# Nanobody design against a SufE family protein from Balneatrix alpica

Target sequence: MTAITQADALMQLRQHPWLEQSRATLLQPLMQANGWEGRYRELMRLGKELPALPATLLAQAEPIQGCESAVNWVYGLAEDQRFYCWLDGDARIIKGLLAILLLQVNGQPLAQLQTWDGAEDFAALQLERHLSPSRGNGLRLIRQRIQAAISELSQPS

Starting nanobody (both chains numbered sequentially): QVQLVESGGGLVQAGGSLRLSCAASGFTSDELIVWWYRQAPGKEREWVAAIHPLTGNIWYADSVKGRFTISRDNAKNTVYLQMNSLKPEDTAVYYCNVDDLDSTDDDADYWGQGTQVTVSA

Here is the predicted structure of the unmutated complex.
């Protein structure tokens, strides 16, 4: 599946509610949580607040292959040379993980995303030790798919 | 339906032991975290111990490390909290909580009714 290129669909990608808020503000409760239990609860809360994929974009959504739970997304490069996307999933833990990834990439200049691998926040928060092997694998596949999209959008055509 | 039943509470003298049980039923997923919380009168509920039954990972709050042990019996679908060297400060209602990480229901966070533990001086 290729990137969204239609002007009205690209405009809708740029209406993601979290684009009007700072990443630091949205992540602050998670980053400041005390201990493992606090971080876990804030991750679940963040995932619960993840904006759902709008119905008007669903027909264009791509599933991310290989994940055990449903993960869907749409993405595109706008005229301002910034990457925009909506990420959505059905399982509570997956929504938390997607929220962290979304906040790293959405609305960022494509040039700045060339070295993005998505690992930093998860290591700093020690979240990977709390995932089953299948969930850790799913997170890696999601990160790889986003990296592939960034690479694809960076190629001349 | 998801159901949680705690048992094993009671009155014990300081230095004694109790074993709490949390019998769980009705879950459709193995991606769960089982928590023990406690709440003393006039205090906020606090986390005590947790276990991820699938991975076997176990966590303890600092206040109970070395004194409490969480374990599971998958055949009985039951999680235990063995409480040794009990102190009057451990007096509280103890609750089990199950958090279903794979649920598509954002409110799949289940609580038992609690069991009273009272530790006399």
């Amino acid at each position: 599946m290729t990137a969204i290129t239609q002007a009205d669909a690209l405009m809708q990608l740029r209406q993601h509610p979290w684009l009007e808020q700072s990443r630091a503000t949205l992540l602050q409760p998670l980053m400041q949580a005390n201990g493992w239990e606090g971080r876990y609860r804030e991750l679940m809360r963040l995932g619960k607040e993840l904006p759902a994929l709008p119905a008007t974009l669903l027909a264009q959504a791509e599933p991310i292959q290989g994940c055990e739970s449903a993960v869907n997304w749409v993405y595109g490069l706008a005229e301002d040379q910034r990457f925009y996307c909506w990420l959505d999933g059905d399982a509570r833990i997956i929504k938390g993980l997607l929220a962290i990834l979304l906040l790293q990439v959405n609305g960022q200049p494509l040039a700045q995303l060339q070295t993005w691998d998505g690992a930093e926040d998860f290591a700093a928060l020690q979240l990977e030790r709390h995932l089953s092997p299948s969930r850790g694998n799913g997170l890696r596949l999601i990160r790889q798919r986003i990296q592939a999209a960034i690479s694809e959008l960076s190629q001349p055509s | 339906q998801v159901q949680l039943v705690e048992s094993g509470g009671g009155l014990v003298q300081a230095g004694g032991s109790l074993r709490l049980s949390c019998a769980a039923s009705g879950f459709t997923s193995d991606e769960l975290i089982v928590w023990w919380y406690r709440q003393a009168p006039g205090k906020e509920r606090e986390w005590v111990a947790a276990i991820h039954p699938l991975t076997g990972n176990i966590w303890y709050a600092d206040s109970v490390k070395g004194r409490f042990t969480i374990s599971r019996d998958n055949a009985k679908n039951t999680v235990y909290l063995q409480m040794n060297s009990l102190k009057p400060e451990d007096t509280a209602v103890y609750y089990c909580n199950v958090d279903d990480l794979d649920s598509t229901d954002d409110d799949a966070d289940y609580w038992g009714q609690g069991t009273q533990v009272t530790v006399s001086a």

All structures and binding outcomes below were computed, not measured.

## Round 1: L101F/S103N

In CDR3, Leu101 lay against the target's Tyr40, Met44 and Ile93, and its backbone paired with that of Ile93. Ser103 paired similarly with target Arg92. The replacements were predicted to be harmful, and the starting design remained the incumbent. No reliable pose emerged, so neither could be singled out.

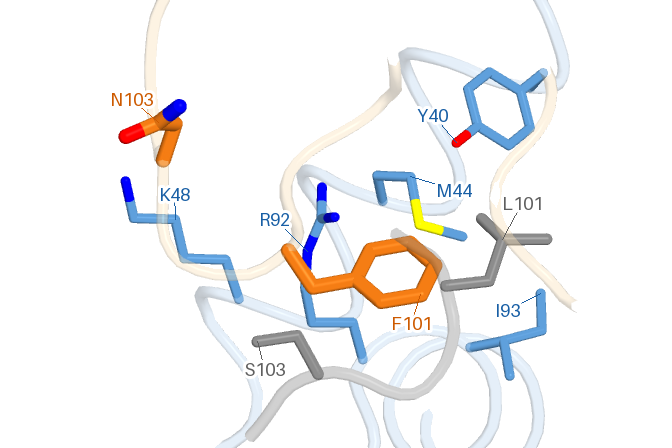
L101F/S103N overlaid on the earlier pose near target Tyr40, Arg92 and Ile93, with old side chains gray, new ones orange and target residues blue. Dashes in these pictures mark polar contacts in a single prediction; some don't hold up in repeat predictions, and the text doesn't count them.

## Round 2: I33V/D102Y/D109E

Ile33 in CDR1 touched the target's Trp36 and Tyr40, while CDR3 residues Asp102 and Asp109 formed salt bridges with its Arg135 and Arg41, respectively. Predicted affinity fell, and the incumbent stayed. The variant could not be placed confidently; a smaller hydrophobic contact or disturbed charge pairing may have contributed.

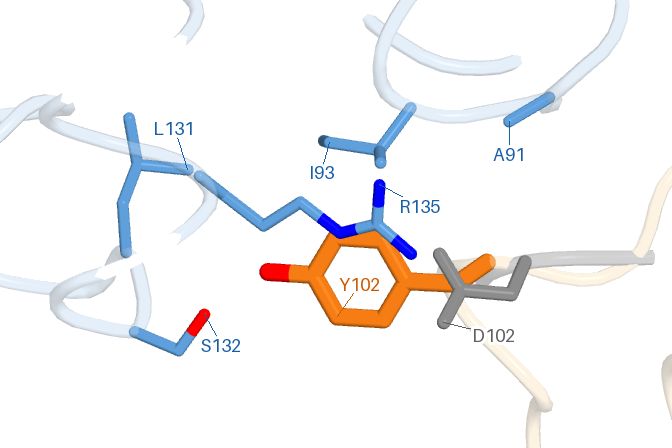
D102Y near target Ser132 and Arg135.

## Round 3: L101F/D105N/A108L

The replacement of Leu101, beside target Tyr40, recurred with different CDR3 partners. Asp105 only grazed target Arg92, to which the backbone of Ala108 hydrogen-bonded. The combination was predicted to be harmful and was dropped. Its pose was uncertain. Phe101, shared with round 1, was a plausible cause but was never tested alone.

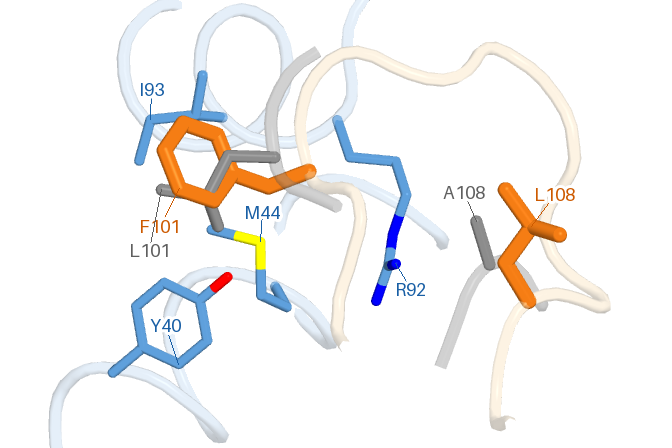
L101F/A108L with target Tyr40, Met44, Arg92 and Ile93.

## Round 4: S103M/D106S/D109S

Ser103 paired with the backbone of target Arg92. Asp106 touched the target's Lys48 and formed a salt bridge with its Lys95, as Asp109 did with Arg41. Predicted affinity dropped, leaving the incumbent in place. No dependable pose was found. Removing acids that faced basic residues might have mattered, as might the bulkier methionine.

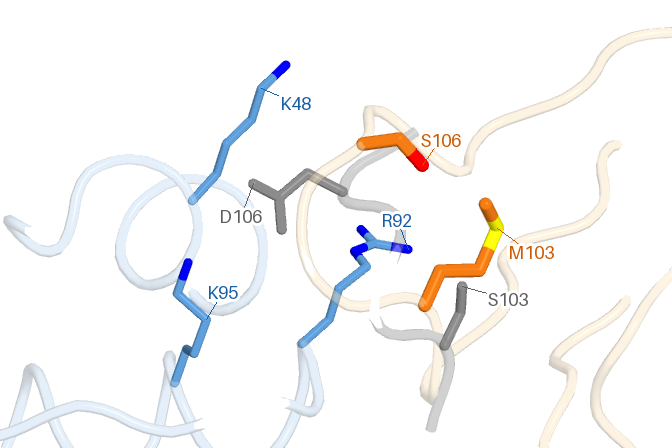
S103M/D106S with target Lys48, Arg92 and Lys95.

## Round 5: D99S

Asp99 in CDR3 touched and hydrogen-bonded to the target's Tyr40 and made salt bridges with its Arg41 and Arg92. Predicted affinity rose sharply, and the variant became the incumbent.

Ser99 kept the Tyr40 contacts but gave up the salt bridges. Target Arg92 gained a salt bridge from Asp109 and a hydrogen bond from the Asp106 backbone, while binder Trp59 shifted from target His130 to Arg129. A small neutral side chain may have eased crowding among the loop's acids, letting it settle around Arg92.

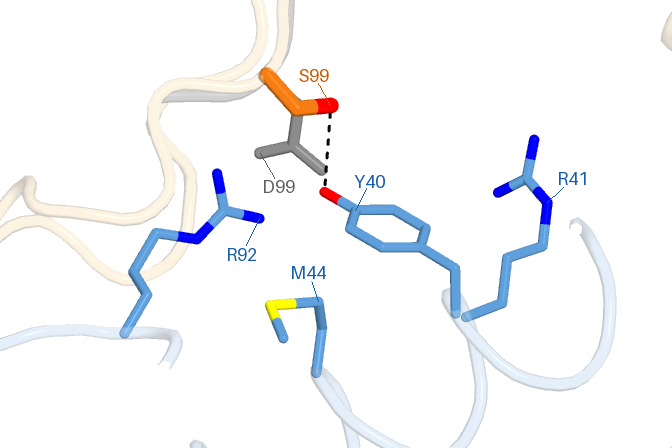
D99S with target Tyr40, Arg41, Met44 and Arg92.

## Round 6: S99V/D106Y

Ser99 hydrogen-bonded to target Tyr40, and Asp106 engaged the target's Lys48, Arg92 and Lys95. This pair was predicted to be very harmful and was discarded. The pose became unreliable. Valine lacks serine's hydroxyl and tyrosine adds considerable bulk, and either could have been responsible.

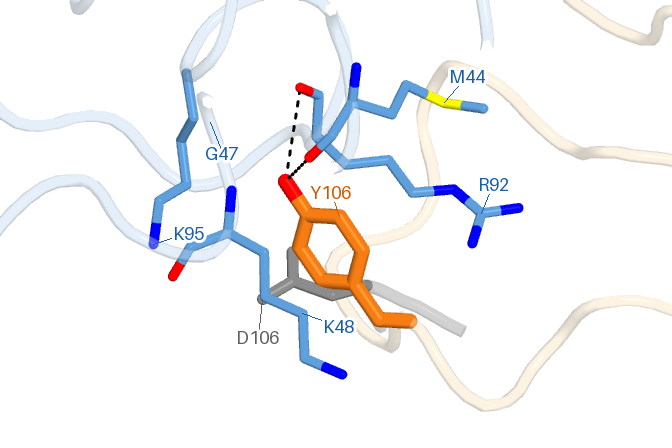
D106Y near target Lys48, Arg92 and Lys95.

## Round 7: S103G

Ser103 contacted the target through a backbone hydrogen bond with Arg92. With this replacement alone, predicted affinity fell steeply, so the incumbent was kept. No trustworthy pose remained. Glycine can make the same bond, which suggested that the serine side chain helped hold the loop in shape.

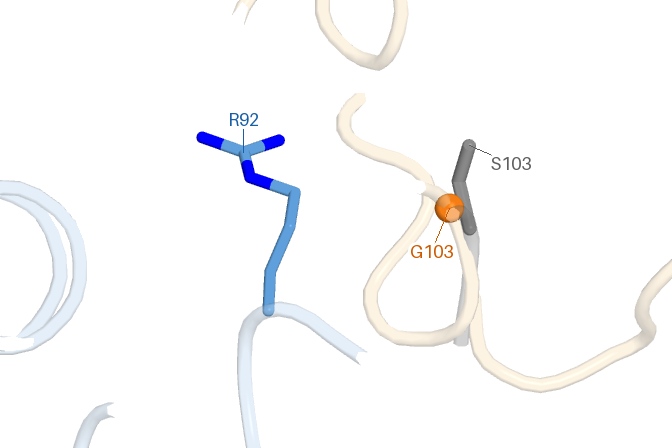
S103G beside target Arg92.

## Round 8: E31Y/D100N/S103M

Glu31 in CDR1 hydrogen-bonded to the target's Ser132 and touched its Arg135. Asp100 and Ser103 held target Arg92 through their backbones. A large fall in predicted affinity left the incumbent unchanged. The complex was again uncertain, as with every replacement of Ser103, although the other changes could also have contributed.

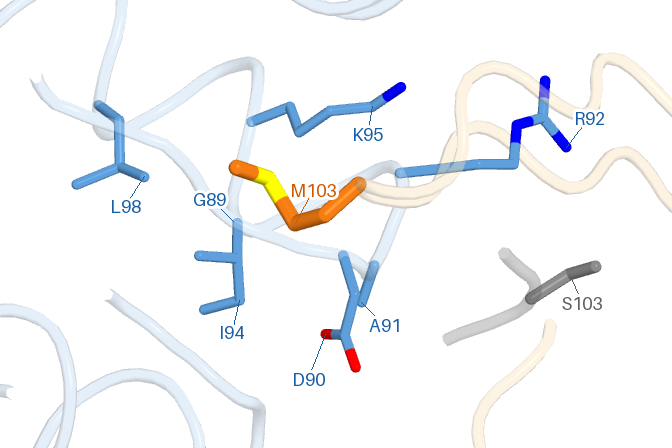
S103M overlaid on the earlier pose near target Asp90, Ala91 and Arg92.

## Round 9: W35L/D106P

Trp35, assigned to CDR1, rested on the target's Trp36, Glu37 and Tyr40. Asp106 touched target Lys48, bonded to Arg92 through its backbone and paired with Lys95. The replacements were predicted to be helpful, and both were carried forward.

Leu35 touched only Trp36. Pro106 lost the Lys95 salt bridge but kept the other contacts, and binder Ser99 gained a hydrogen bond to Arg92. Proline may have stiffened the loop favorably, though its effect could not be separated from leucine's.

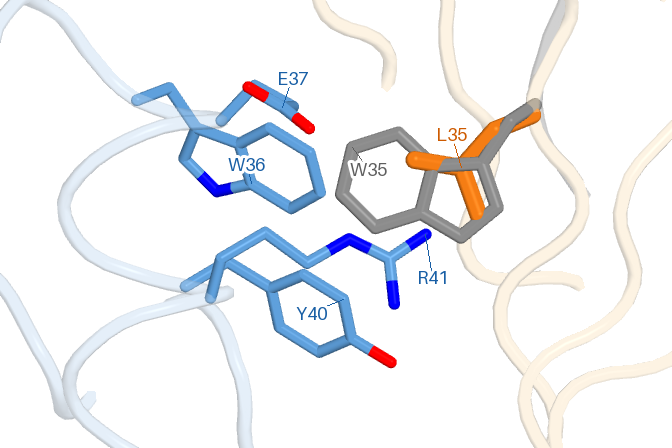
W35L with target Trp36, Glu37, Tyr40 and Arg41.

## Round 10: H52N/P53V/W59F

In CDR2, His52 brushed the target's His130 and Ser132, Pro53 had no persistent contact, and Trp59 leaned on target Trp36. Predicted affinity rose, making this variant the incumbent.

Phe59 touched both Trp36 and Arg129 of the target, whereas Asn52 and Val53 made no lasting contact. Binder Glu31 traded a hydrogen bond to Ser132 for a salt bridge with Arg135, and Leu35 eased away from Trp36. The gain may have reflected a reseating of CDR1 and CDR2, with no single replacement isolated.

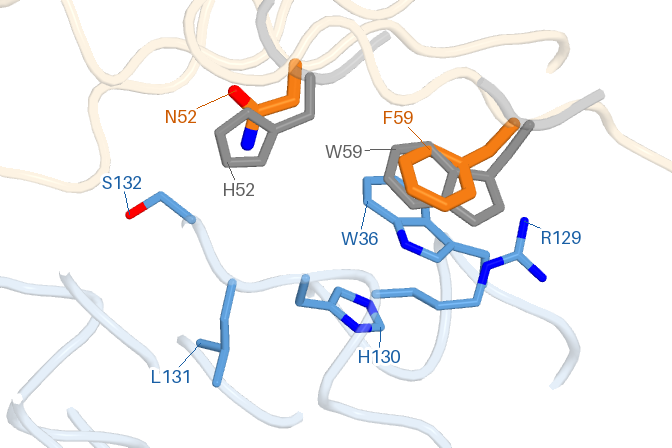
W59F/H52N with target Trp36, Arg129, His130 and Ser132.

## Round 11: D100E/L101E/P106I

The backbones of Asp100, Leu101 and Pro106 all bonded to target Arg92. Leu101 also touched the target's Tyr40 and Ile93, and Pro106 its Lys48. The set was predicted to be harmless but no better, and was not adopted.

The backbone bonds survived. Glu101 kept leucine's packing and added a hydrogen bond to target His130, while Ile106 also reached Arg92 and Lys95. Among other shifts, binder Asp102 lost its salt bridge with Arg135. Gains and losses may have cancelled.

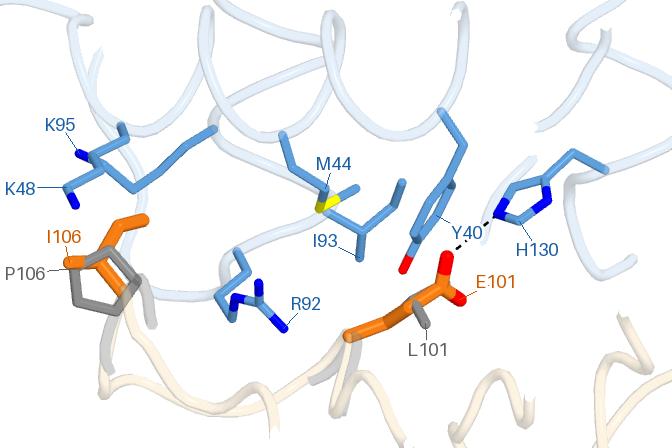
L101E/P106I with target Tyr40, Lys48, Arg92, Ile93, Lys95 and His130.

## Round 12: L35Y

Leu35 made only glancing contact with the target's Trp36, Glu37 and Arg41. Tyrosine was predicted to be strongly harmful, and leucine stayed.

Tyr35 pressed against those same residues, but binder Ser99 lost its hold on Tyr40 and framework Trp47 lost contact with Trp36. Since the larger tryptophan had been accommodated earlier, the likelier problem was the position of the hydroxyl rather than bulk alone.

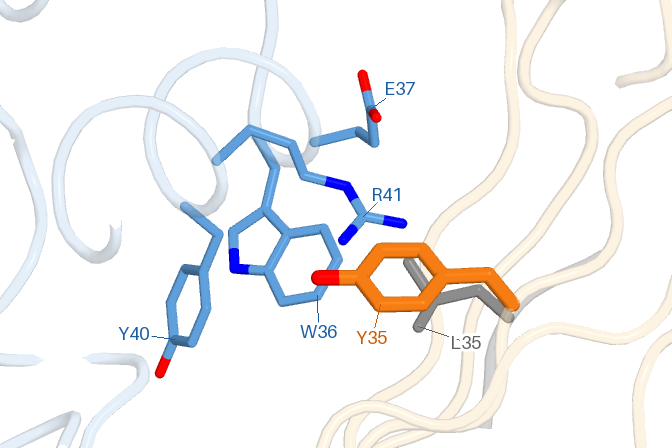
L35Y with target Trp36, Glu37, Tyr40 and Arg41.

## Round 13: A108Q

Ala108 hydrogen-bonded to target Arg92 through its backbone. Predicted affinity declined, and the replacement was set aside. Gln108 kept that bond and Ser103 packed against Arg92, but Asp100 and Leu101 lost their backbone bonds to it. The longer side chain probably distorted the loop around this arginine.

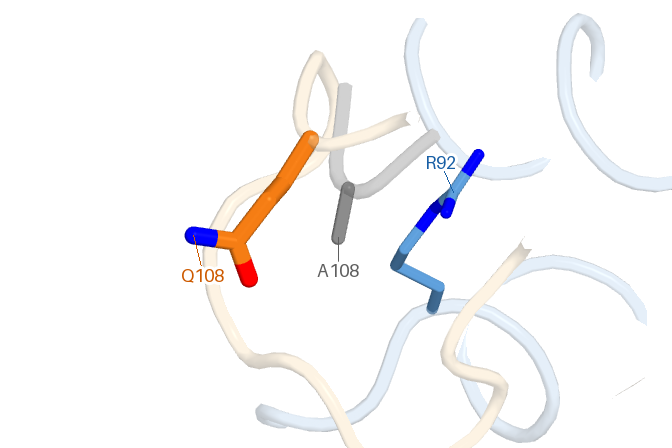
A108Q beside target Arg92.

## Round 14: F59Y/T104S

Phe59 lay against the target's Trp36 and Arg129, and Thr104 in CDR3 against its Asp90. Together the replacements raised predicted affinity and gave a new incumbent.

Tyr59 kept the Trp36 contact and turned from Arg129 to His130, which it both touched and hydrogen-bonded. Ser104 only skimmed Asp90, and binder Leu35 regained Trp36. The added hydroxyl offered a plausible explanation, although Tyr59 was not tested alone.

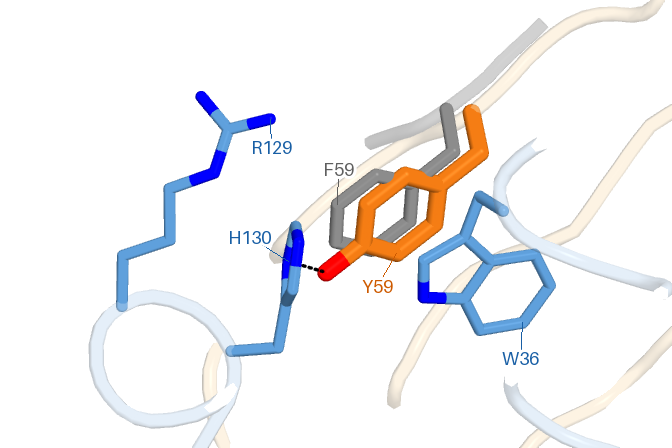
F59Y with target Trp36, Arg129 and His130.

## Round 15: I33N/D109E

Ile33 sat on the target's Trp36 and Tyr40, and Asp109 formed salt bridges with its Arg41 and Arg92. Predicted affinity fell markedly, and the incumbent stood. The model gave no convincing pose. Asparagine may have suited the aromatic patch poorly, or the longer glutamate may have misplaced its charge.

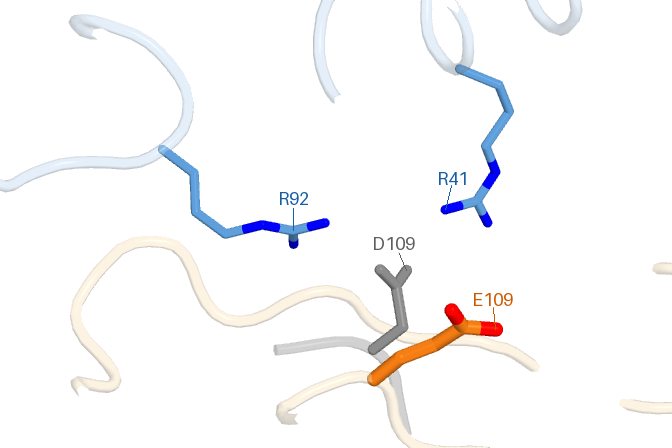
D109E overlaid on the earlier pose beside target Arg41 and Arg92.

## Round 16: L35F/D105S

Leu35 touched target Trp36, while Asp105 lay at the fringe of target Arg92. Predicted affinity was essentially unchanged, so neither replacement was kept.

Phe35 spread across the target's Trp36, Glu37, Tyr40 and Arg41, and Ser105 remained peripheral. The extra packing brought no evident benefit, but tolerance of this ring supported the inference that tyrosine's hydroxyl caused the loss in round 12.

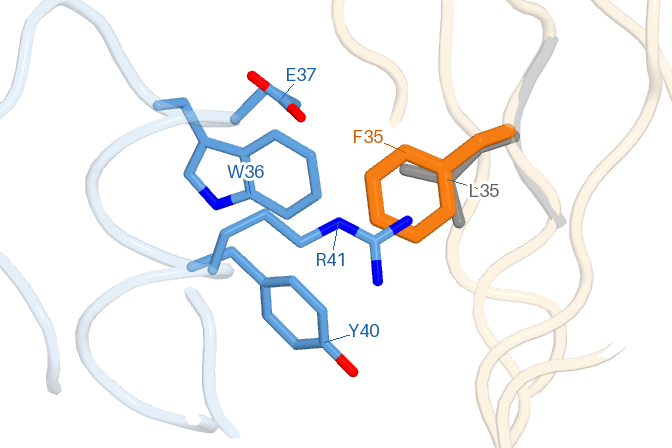
L35F with target Trp36, Glu37, Tyr40 and Arg41.

## The final design

The best design came from round 14 and carried W35L/H52N/P53V/W59Y/D99S/T104S/D106P. Its modelled interface was confident, and its predicted affinity was far above that of the start.

Final sequence: QVQLVESGGGLVQAGGSLRLSCAASGFTSDELIVLWYRQAPGKEREWVAAINVLTGNIYYADSVKGRFTISRDNAKNTVYLQMNSLKPEDTAVYYCNVSDLDSSDPDADYWGQGTQVTVSA

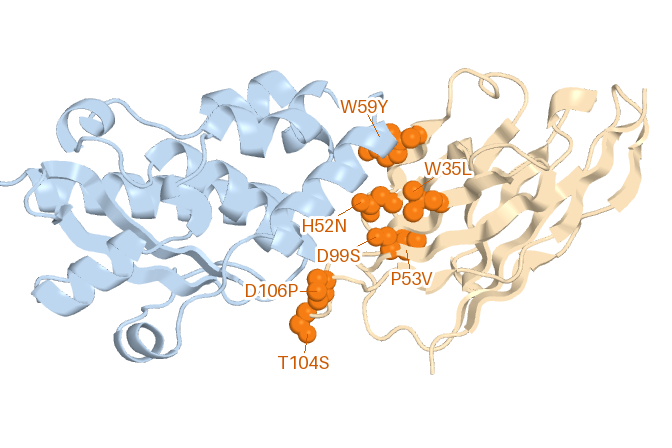
The final complex, with the target pale blue, the binder pale orange and side chains that differ from the start as orange spheres.

## What the predictions favor

The predictions favored a CDR3 shaped around the target's Arg92, held by the backbones of binder residues 100, 101, 103, 106 and 108. Single replacements supported a small, neutral serine at 99, serine over glycine at 103, and alanine over glutamine at 108. Proline or isoleucine was accommodated at 106, and leucine or glutamate at 101, against target Tyr40 and Ile93.

The favored design met the target's basic residues with acids: Asp109 for Arg41 and Arg92, Asp107 for Lys48, and Glu31 and Asp102 for Arg135. Binder Tyr37 and Asn97 added hydrogen bonds to Arg41. Not every salt bridge was worth keeping, as D99S showed.

Around target Trp36, the predictions favored nonpolar packing from Ile33, Trp47 and leucine or phenylalanine at 35, with a tyrosine at 59 that also reached target His130.

The clearest choices to avoid were Asp99, Gly103, Tyr35 and Gln108. Phe101 and any replacement of Ile33 or Asp109 also accompanied predicted losses, but only in combinations, so their individual effects remained uncertain.